Nanobody substitutions against peptide-methionine (R)-S-oxide reductase

The target is peptide-methionine (R)-S-oxide reductase.

Target sequence: MAGINKSDEEWRAVLTKEQFRVLRQKGTEAPGTGEYDHHFANGVYTCAACDAPLYKSDTKFDSGCGWPAFFDAIPGAIKRNEDFSYGVIRTEIVCTNCGGHLGHVFKGESITAKYATHERHCVNSISLKFNQ

Starting nanobody, numbered sequentially along the chain: QVQLQESGGGLVQAGGSLRLSCAASGSTSGIDYMGWYRQAPGKEREFVAAIFNNTIEVYRDSVKGRFTISRDNAKNTVYLQMNSLKPEDTAVYYCAAQQRLGLDFSKYWGQGTQVTVSS

Predicted starting complex, target first:
């Protein structure tokens, strides 16, 4: 149990259709379309489903890939699952608190070489809310 | 290095109140996140409440209206005021902090303090 236990019916009652598709059904928003793709205001990104804090704005960077990108997460925020698709292993990241799908983490890329984590958390904007 | 020390846990009757404290000591410059997590026996650790820059407070749904987080920056201490406690709040409560020093974001955890709510 990731800390929140709701049925799919209960989630549909509190999430938009697109939020449900991404957070509960592991969908991906179209690149370049999300509210937070080019968003760099100072604050905290929380889970759109459960309000748990996920990322601070000072870990956000412009990766050029069309989704919000972060190089590190708030303590205890992220759970990682291996995801095997089309012969490629990707590491899915989910909200530890509610299990909501966030996106994927990529390691060892040149764009993140300067960060101690060496990670790019590629996160669906619809999975996030912003607090200032 | 930052060290976190929780206090204020204990046994309390349902409906009662407790106030948890978490004091940060050591090289505390740059701590801009402090938060509380909890873990009940047989369950995963879960988020409870957090405060960013002494202004942004975030709570899990099940504690909104009952728990209040606050921070005293002069003492580098975060507090969790827990009111209207329920047996399901029984857990070990852990303090967490994140420290920013340039591009280095270090994470720290306390050892935990037991909260037991009897019916």
């Amino acid at each position: 149990m990731a800390g929140i236990n709701k049925s799919d019916e209960e989630w549909r009652a509190v999430l938009t259709k697109e939020q449900f598709r991404v957070l509960r059904q592991k969908g991906t928003e179209a690149p370049g379309t999300g509210e937070y793709d080019h968003h760099f205001a100072n604050g905290v990104y929380t889970c759109a489903a459960c309000d748990a804090p996920l990322y601070k704005s000072d870990t956000k960077f412009d990766s050029g890939c069309g989704w919000p990108a972060f190089f590190d997460a708030i303590p205890g925020a992220i759970k990682r699952n291996e995801d095997f698709s089309y012969g490629v292993i990707r590491t899915e990241i989910v909200c530890t608190n509610c299990g909501g799908h966030l996106g994927h983490v990529f390691k060892g890329e040149s764009i993140t070489a300067k960060y101690a984590t060496h990670e790019r958390h590629c996160v669906n904007s619809i999975s996030l809310k912003f607090n200032q | 290095q930052v060290q976190l020390q929780e206090s204020g846990g204990g046994l309390v009757q349902a409906g009662g109140s407790l106030r948890l404290s978490c004091a940060a000591s050591g090289s505390t410059s740059g701590i801009d996140y402090m938060g509380w997590y909890r873990q009940a026996p047989g369950k995963e650790r879960e988020f409870v409440a957090a405060i960013f820059n002494n202004t942004i407070e975030v709570y899990r749904d099940s504690v909104k209206g009952r728990f209040t987080i606050s921070r005293d920056n002069a003492k580098n201490t975060v507090y969790l005021q827990m009111n209207s406690l329920k047996p399901e709040d029984t857990a070990v409560y852990y303090c967490a902090a994140q420290q920013r020093l340039g591009l280095d974001f270090s994470k720290y955890w306390g050892q935990g303090t037991q909260v037991t709510v009897s019916s």

Nothing here is measured, and every structure and outcome is a computed prediction.

1. Our calculations indicate that changing binder arginine 100 to lysine, in CDR3, favors complex formation. Arg100 lies against target Asp58 and forms a salt bridge with it, and Lys100 does the same. The positive charge remains opposite an acidic residue, but the contacts do not explain why lysine is preferred. This variant replaces the starting design as the incumbent, the best design so far.

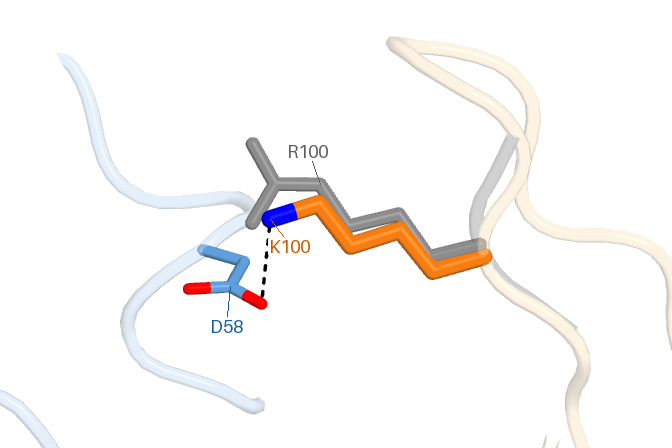
Arginine 100 to lysine beside target Asp58, with the old side chain in gray, the new one in orange and the target in blue. Dashes in these pictures mark polar contacts in a single prediction; the text goes by what most predictions agree on, which may be fewer bonds.

2. My guess, from the predictions, is that changing aspartate 104 to arginine together with lysine 107 to aspartate, both in CDR3, strengthens binding. Neither residue at 104 makes a lasting contact with the target. Lys107 forms a salt bridge with target Asp72, hydrogen-bonds to the Ala73 backbone and rests on Pro75, whereas Asp107 keeps only the Pro75 contact. These losses do not account for a gain, and neither substitution can be credited alone. Both are carried forward.

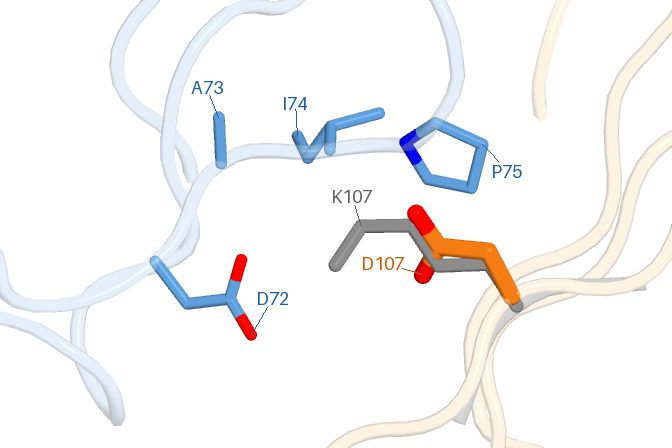
Lysine 107 to aspartate, with target Asp72, Ala73, Ile74 and Pro75.

3. When introduced into CDR1, tyrosine 33 to serine is predicted to impair binding severely. The Tyr33 ring sits against Ile74 in a target loop, and with serine the binder has no reliable placement on the target. Serine is probably too small and polar to cover this hydrophobic spot. The incumbent keeps Tyr33.

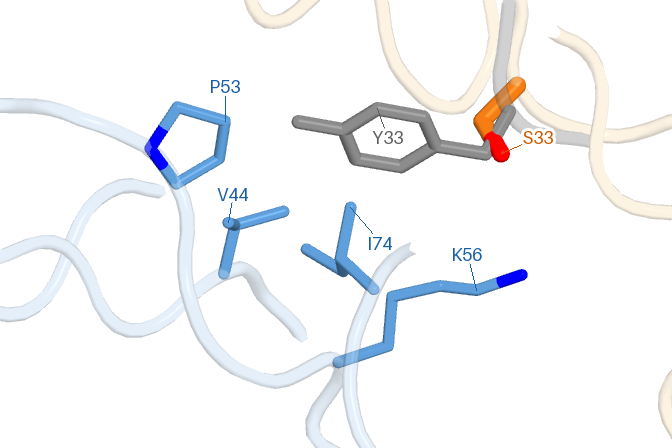
Tyrosine 33 to serine, with target Val44, Pro53, Lys56 and Ile74.

4. If the CDR1 substitution of aspartate 32 to serine goes ahead, the incumbent is expected to be the better binder by far. Asp32 forms a salt bridge with target Lys56, although it also lies near the like charge of target Asp58. Ser32 removes that repulsion and offers Lys56 a hydrogen bond instead. The charge pairing appears to be worth much more than the relief, and Asp32 stays.

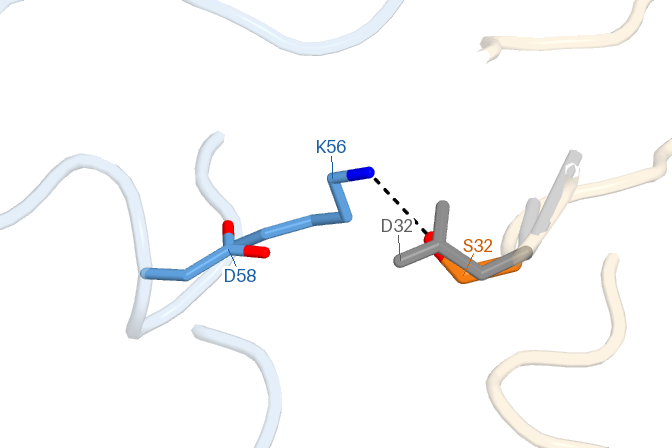
Aspartate 32 to serine, with target Lys56 and Asp58.

5. Modeling suggests that glutamine 98 to glutamate, in CDR3, greatly loosens binding relative to the incumbent. Gln98 hydrogen-bonds to target Lys56 and the backbone of Ala73 while resting against Pro75. The glutamate variant yields no dependable complex. Glutamate has nearly the same shape, but it adds a charge and cannot donate a hydrogen bond, so the neutral amide may be what this site needs. Gln98 is retained.

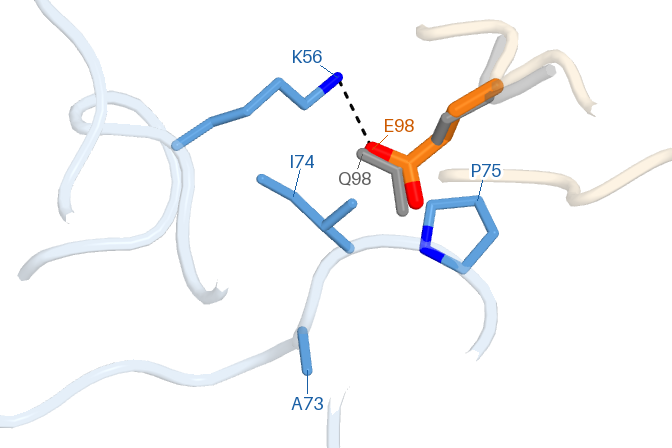
Glutamine 98 to glutamate, with target Lys56, Ala73, Ile74 and Pro75.

6. For binding to the target, glutamine 98 to leucine is predicted to be very harmful. The variant cannot be positioned with confidence, so its contacts are unknown. Leucine could in principle lie against target Pro75, but its side chain cannot hydrogen-bond to Lys56 or Ala73. Being uncharged seems insufficient at this position, and the incumbent stands.

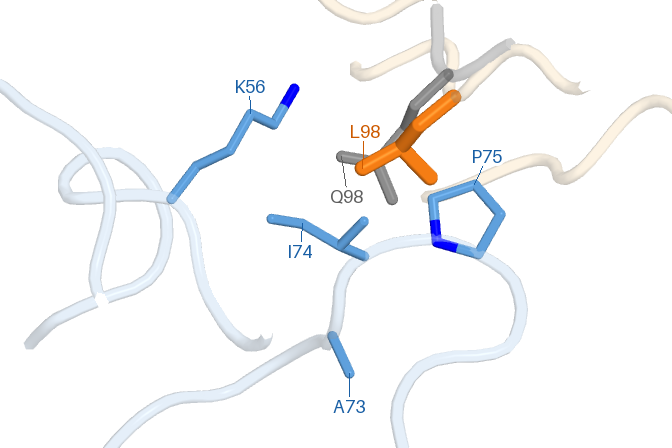
Glutamine 98 to leucine, laid onto the earlier design's pose, with target Lys56, Ala73, Ile74 and Pro75.

7. Our calculations indicate that phenylalanine 105 to proline, in CDR3, strongly disfavors complex formation. Phe105 covers a target patch made of Lys56, Phe71 and the helical residues Asp58 and Thr59. With proline, no convincing binding arrangement emerges. Proline has much less reach and also restricts the backbone, so lost packing, a distorted loop or both could be responsible. The substitution is dropped.

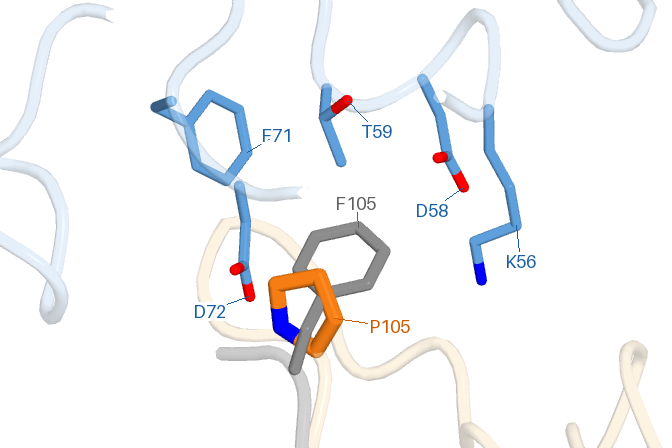
Phenylalanine 105 to proline, with target Lys56, Asp58, Thr59, Phe71 and Asp72.

8. My reading of the prediction is that tyrosine 59 to asparagine, in CDR2, leaves binding about unchanged. Either side chain only grazes target Asp51, which suggests a peripheral position. Next door, binder Arg60 loses its hydrogen bond to target Asn97 without an evident net cost. The round offers no advantage, so the incumbent keeps Tyr59.

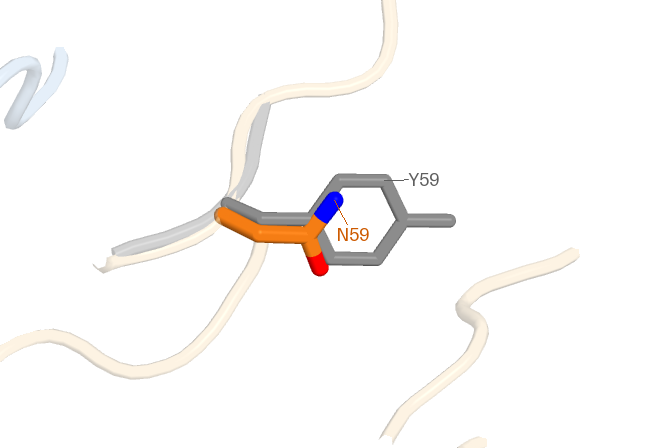
Tyrosine 59 to asparagine, with no target residue close enough to be drawn.

9. When introduced into CDR2, alanine 50 to serine impairs predicted binding. Both residues make only marginal contact with target Pro53, and the variant gains a contact elsewhere, between binder Ile56 and target Val44. A hydroxyl may be unwelcome beside the nonpolar proline ring, though the contacts themselves do not explain the decline. Ala50 stays.

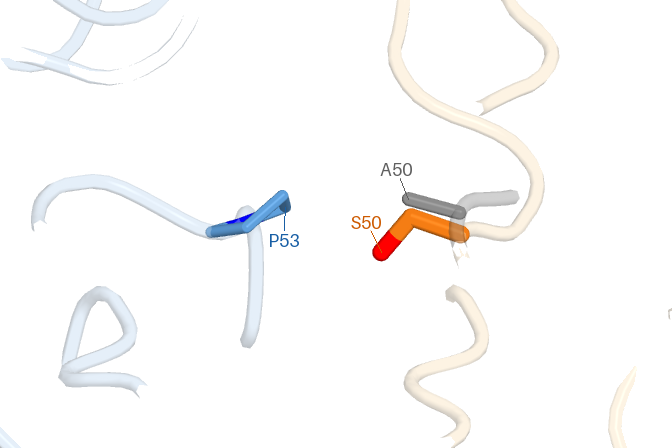
Alanine 50 to serine, with target Pro53.

10. If aspartate 32 to lysine in CDR1 and arginine 104 to leucine in CDR3 go ahead together, the incumbent is predicted to remain much the better binder. The variant has no trustworthy placement. Lys32 would replace the salt bridge to target Lys56 with a like charge, while Arg104 has no persistent target contact to lose. Round 4 makes position 32 the likelier cause, but this round cannot separate the substitutions. Neither is kept.

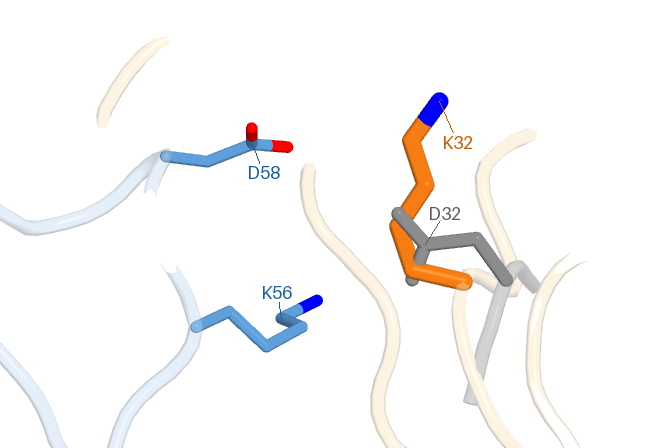
Aspartate 32 to lysine, laid onto the earlier design's pose, with target Lys56 and Asp58.

11. Modeling suggests that glutamine 98 to methionine, compared with the incumbent, loosens binding sharply. The complex is again too uncertain to interpret. Methionine is flexible and close to glutamine in length, yet lacks the amide that bonds to target Lys56 and the Ala73 backbone. Taken with glutamate and leucine, it points to a need for glutamine's particular hydrogen-bonding pattern. Gln98 remains.

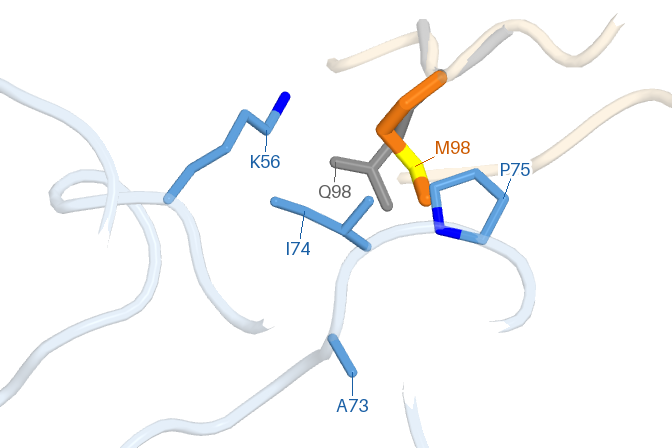
Glutamine 98 to methionine, laid onto the earlier design's pose, with target Lys56, Ala73, Ile74 and Pro75.

12. For binding to the target, aspartate 107 to valine, in CDR3, is computed to be highly damaging. Asp107 touches only target Pro75, which might seem a good partner for valine, yet the variant finds no well-defined position on the target. Both lysine and aspartate support a complex here, so the loop may prefer a polar residue or tolerate branching near the backbone poorly. The contacts leave this unresolved, and Asp107 stays.

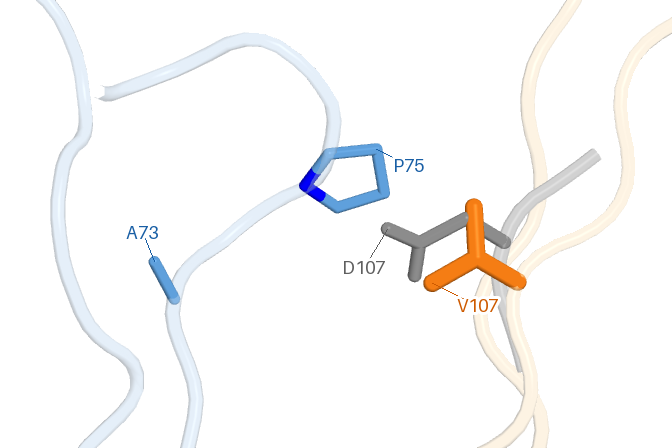
Aspartate 107 to valine, with target Ala73 and Pro75.

13. Our calculations indicate that phenylalanine 52 to valine, in CDR2, favors complex formation. Phe52 lies against Val44 and Lys56, both in target strands, and Val52 reaches the same residues with less bulk. One plausible reading is that a compact hydrophobic side chain fills this space while letting neighboring residues settle more closely. The Val52 variant becomes the incumbent.

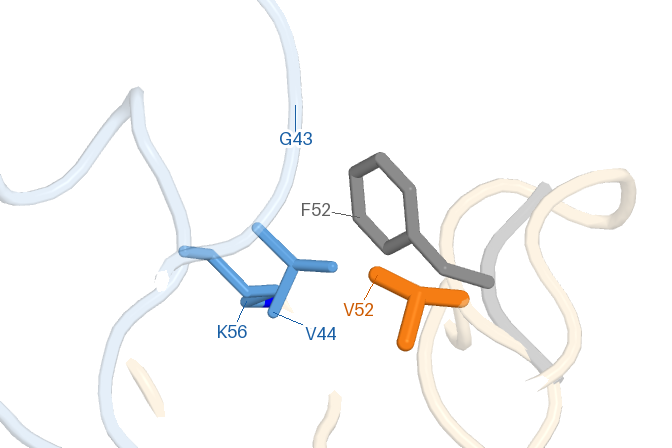
Phenylalanine 52 to valine, with target Gly43, Val44 and Lys56.

14. My guess, based on the modeling, is that tyrosine 33 to isoleucine greatly weakens binding. In the current incumbent this CDR1 tyrosine spans target Pro53, Ile74 and Pro75, whereas the isoleucine variant cannot be placed reliably. Since neither a small polar residue nor an aliphatic one serves, the broad ring, perhaps with its hydroxyl, seems to matter. Tyr33 is kept.

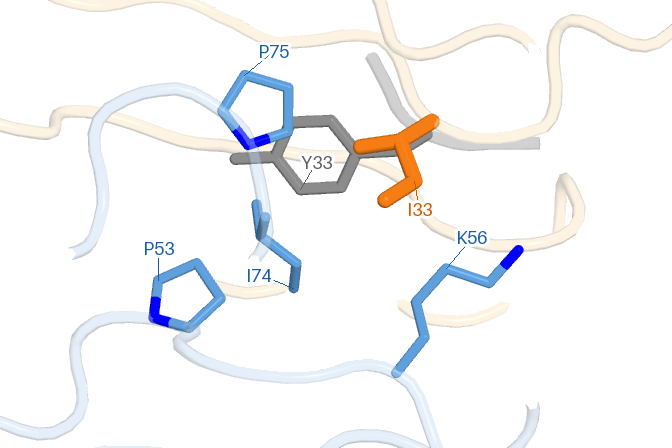
Tyrosine 33 to isoleucine, with target Pro53, Lys56, Ile74 and Pro75.

15. When introduced into CDR3, arginine 104 to lysine has no appreciable effect on predicted binding. Arg104 now rests against Ala116 in a target loop, and the shorter Lys104 only brushes it. That contact apparently contributes little. Both residues are positive, so the round does not test whether charge matters here. The incumbent retains Arg104.

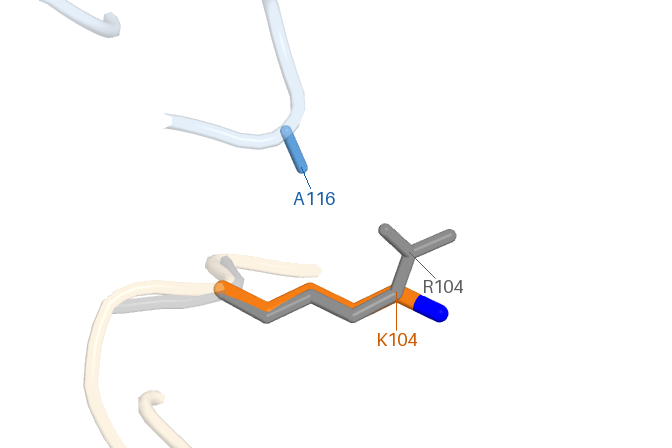
Arginine 104 to lysine, with target Ala116.

16. If phenylalanine 105 to methionine goes ahead, the incumbent is expected to be roughly matched as a binder. Met105 preserves the contacts with target Thr59 and Phe71, gives up Lys56 and Asp58, and picks up Asp72. Set beside the proline result, this suggests that the site needs a sizable hydrophobic side chain, which need not be aromatic. With no clear gain, Phe105 stays.

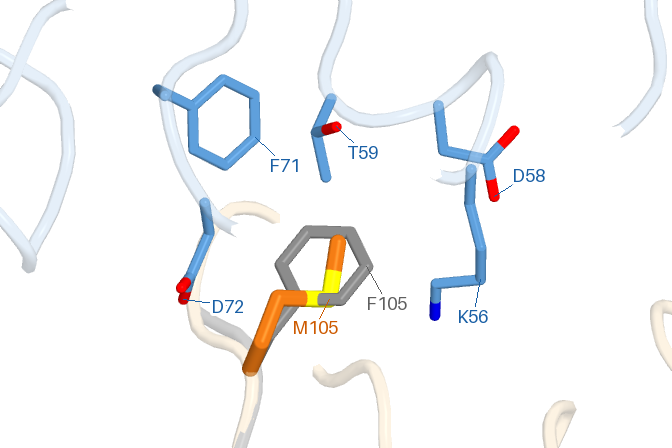
Phenylalanine 105 to methionine, with target Lys56, Asp58, Thr59, Phe71 and Asp72.

17. The modeled complex suggests that valine 52 to alanine loosens binding relative to the incumbent. Val52 sits against target Val44 and Lys56, while Ala52 scarcely reaches Val44 and loses Lys56. This CDR2 position seems to have a preferred size, with phenylalanine larger than needed and alanine too small to maintain the packing. Val52 is retained.

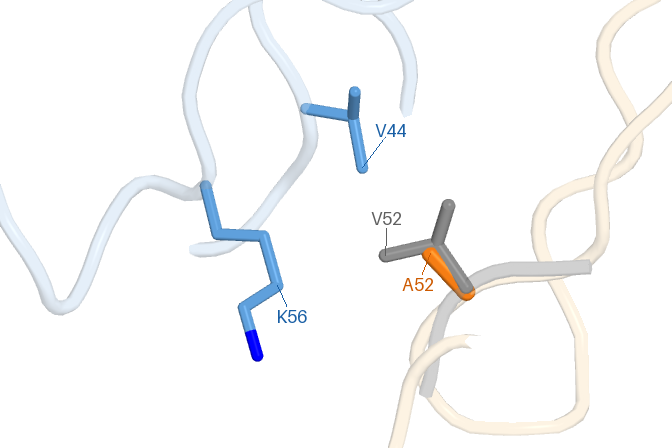
Valine 52 to alanine, with target Val44 and Lys56.

18. For binding to the target, valine 58 to arginine, in CDR2, is predicted to be very detrimental. Val58 rests on Thr46 in a target strand. Arg58 keeps that contact, reaches target Pro53 and Asn131, hydrogen-bonds to Asn131 and forms a salt bridge with Asp51. Meanwhile binder Lys64 loses its own bridge to Asp51, and binder Asp61 no longer sits near that like charge. The long side chain may displace an existing pairing and disturb the local fit at a cost its new contacts cannot repay. Val58 stays.

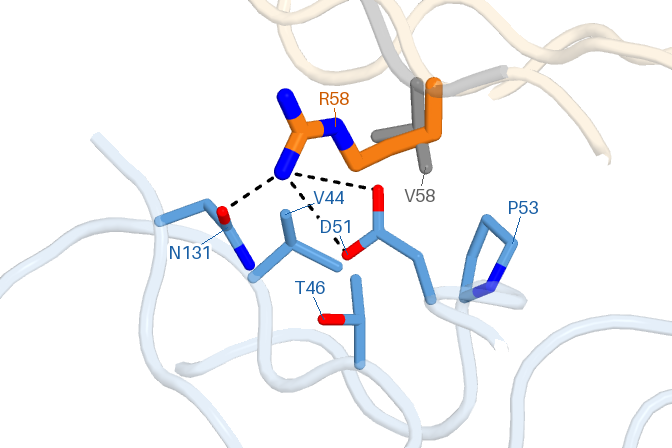
Valine 58 to arginine, with target Val44, Thr46, Asp51, Pro53 and Asn131.

The best design overall is the incumbent from round 13, which carries phenylalanine 52 to valine, arginine 100 to lysine, aspartate 104 to arginine and lysine 107 to aspartate. It is predicted to bind far better than the starting design, and its interface is modeled with confidence.

Final sequence: QVQLQESGGGLVQAGGSLRLSCAASGSTSGIDYMGWYRQAPGKEREFVAAIVNNTIEVYRDSVKGRFTISRDNAKNTVYLQMNSLKPEDTAVYYCAAQQKLGLRFSDYWGQGTQVTVSS

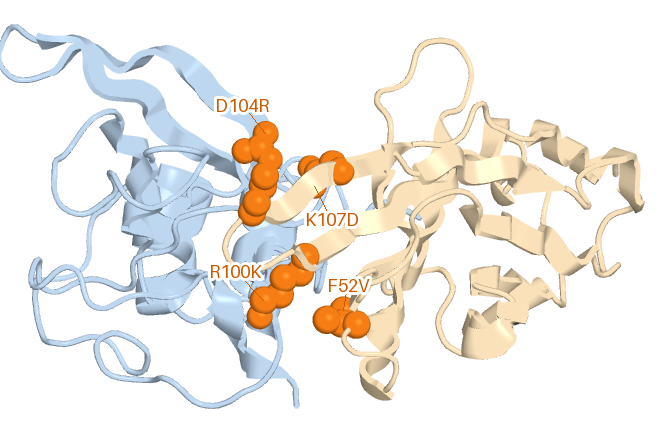
The whole final complex, with the target in pale blue, the binder in pale orange and the side chains that differ from the start as orange spheres.

The predictions favor a binder built around target Lys56 and the loop from Ala73 to Pro75. On the binder, that means a negative charge at 32 to pair with Lys56, glutamine at 98 to link Lys56 with the Ala73 backbone, and tyrosine at 33 to cover Pro53, Ile74 and Pro75. They also favor a large hydrophobic residue at 105, either phenylalanine or methionine, compact valines at 52 and 58, and lysine over arginine at 100, opposite target Asp58. Binder Arg104 and Asp107 are favored over the starting residues as a pair, with lysine about as good at 104, and position 59 accepts asparagine.

The binder's framework also takes part in the modeled interface, though no round tests it directly. Tyr37 and Trp109 meet target Pro75, Phe47 lies on target Ala52 and Pro53, and Glu44 and Lys64 pair with target Lys79 and Asp51, respectively.

The predictions argue against removing the negative charge at binder position 32, the ring at 33 or the amide at 98. They also disfavor serine at 50, alanine at 52, proline at 105, valine at 107 and, despite its added contacts, arginine at 58.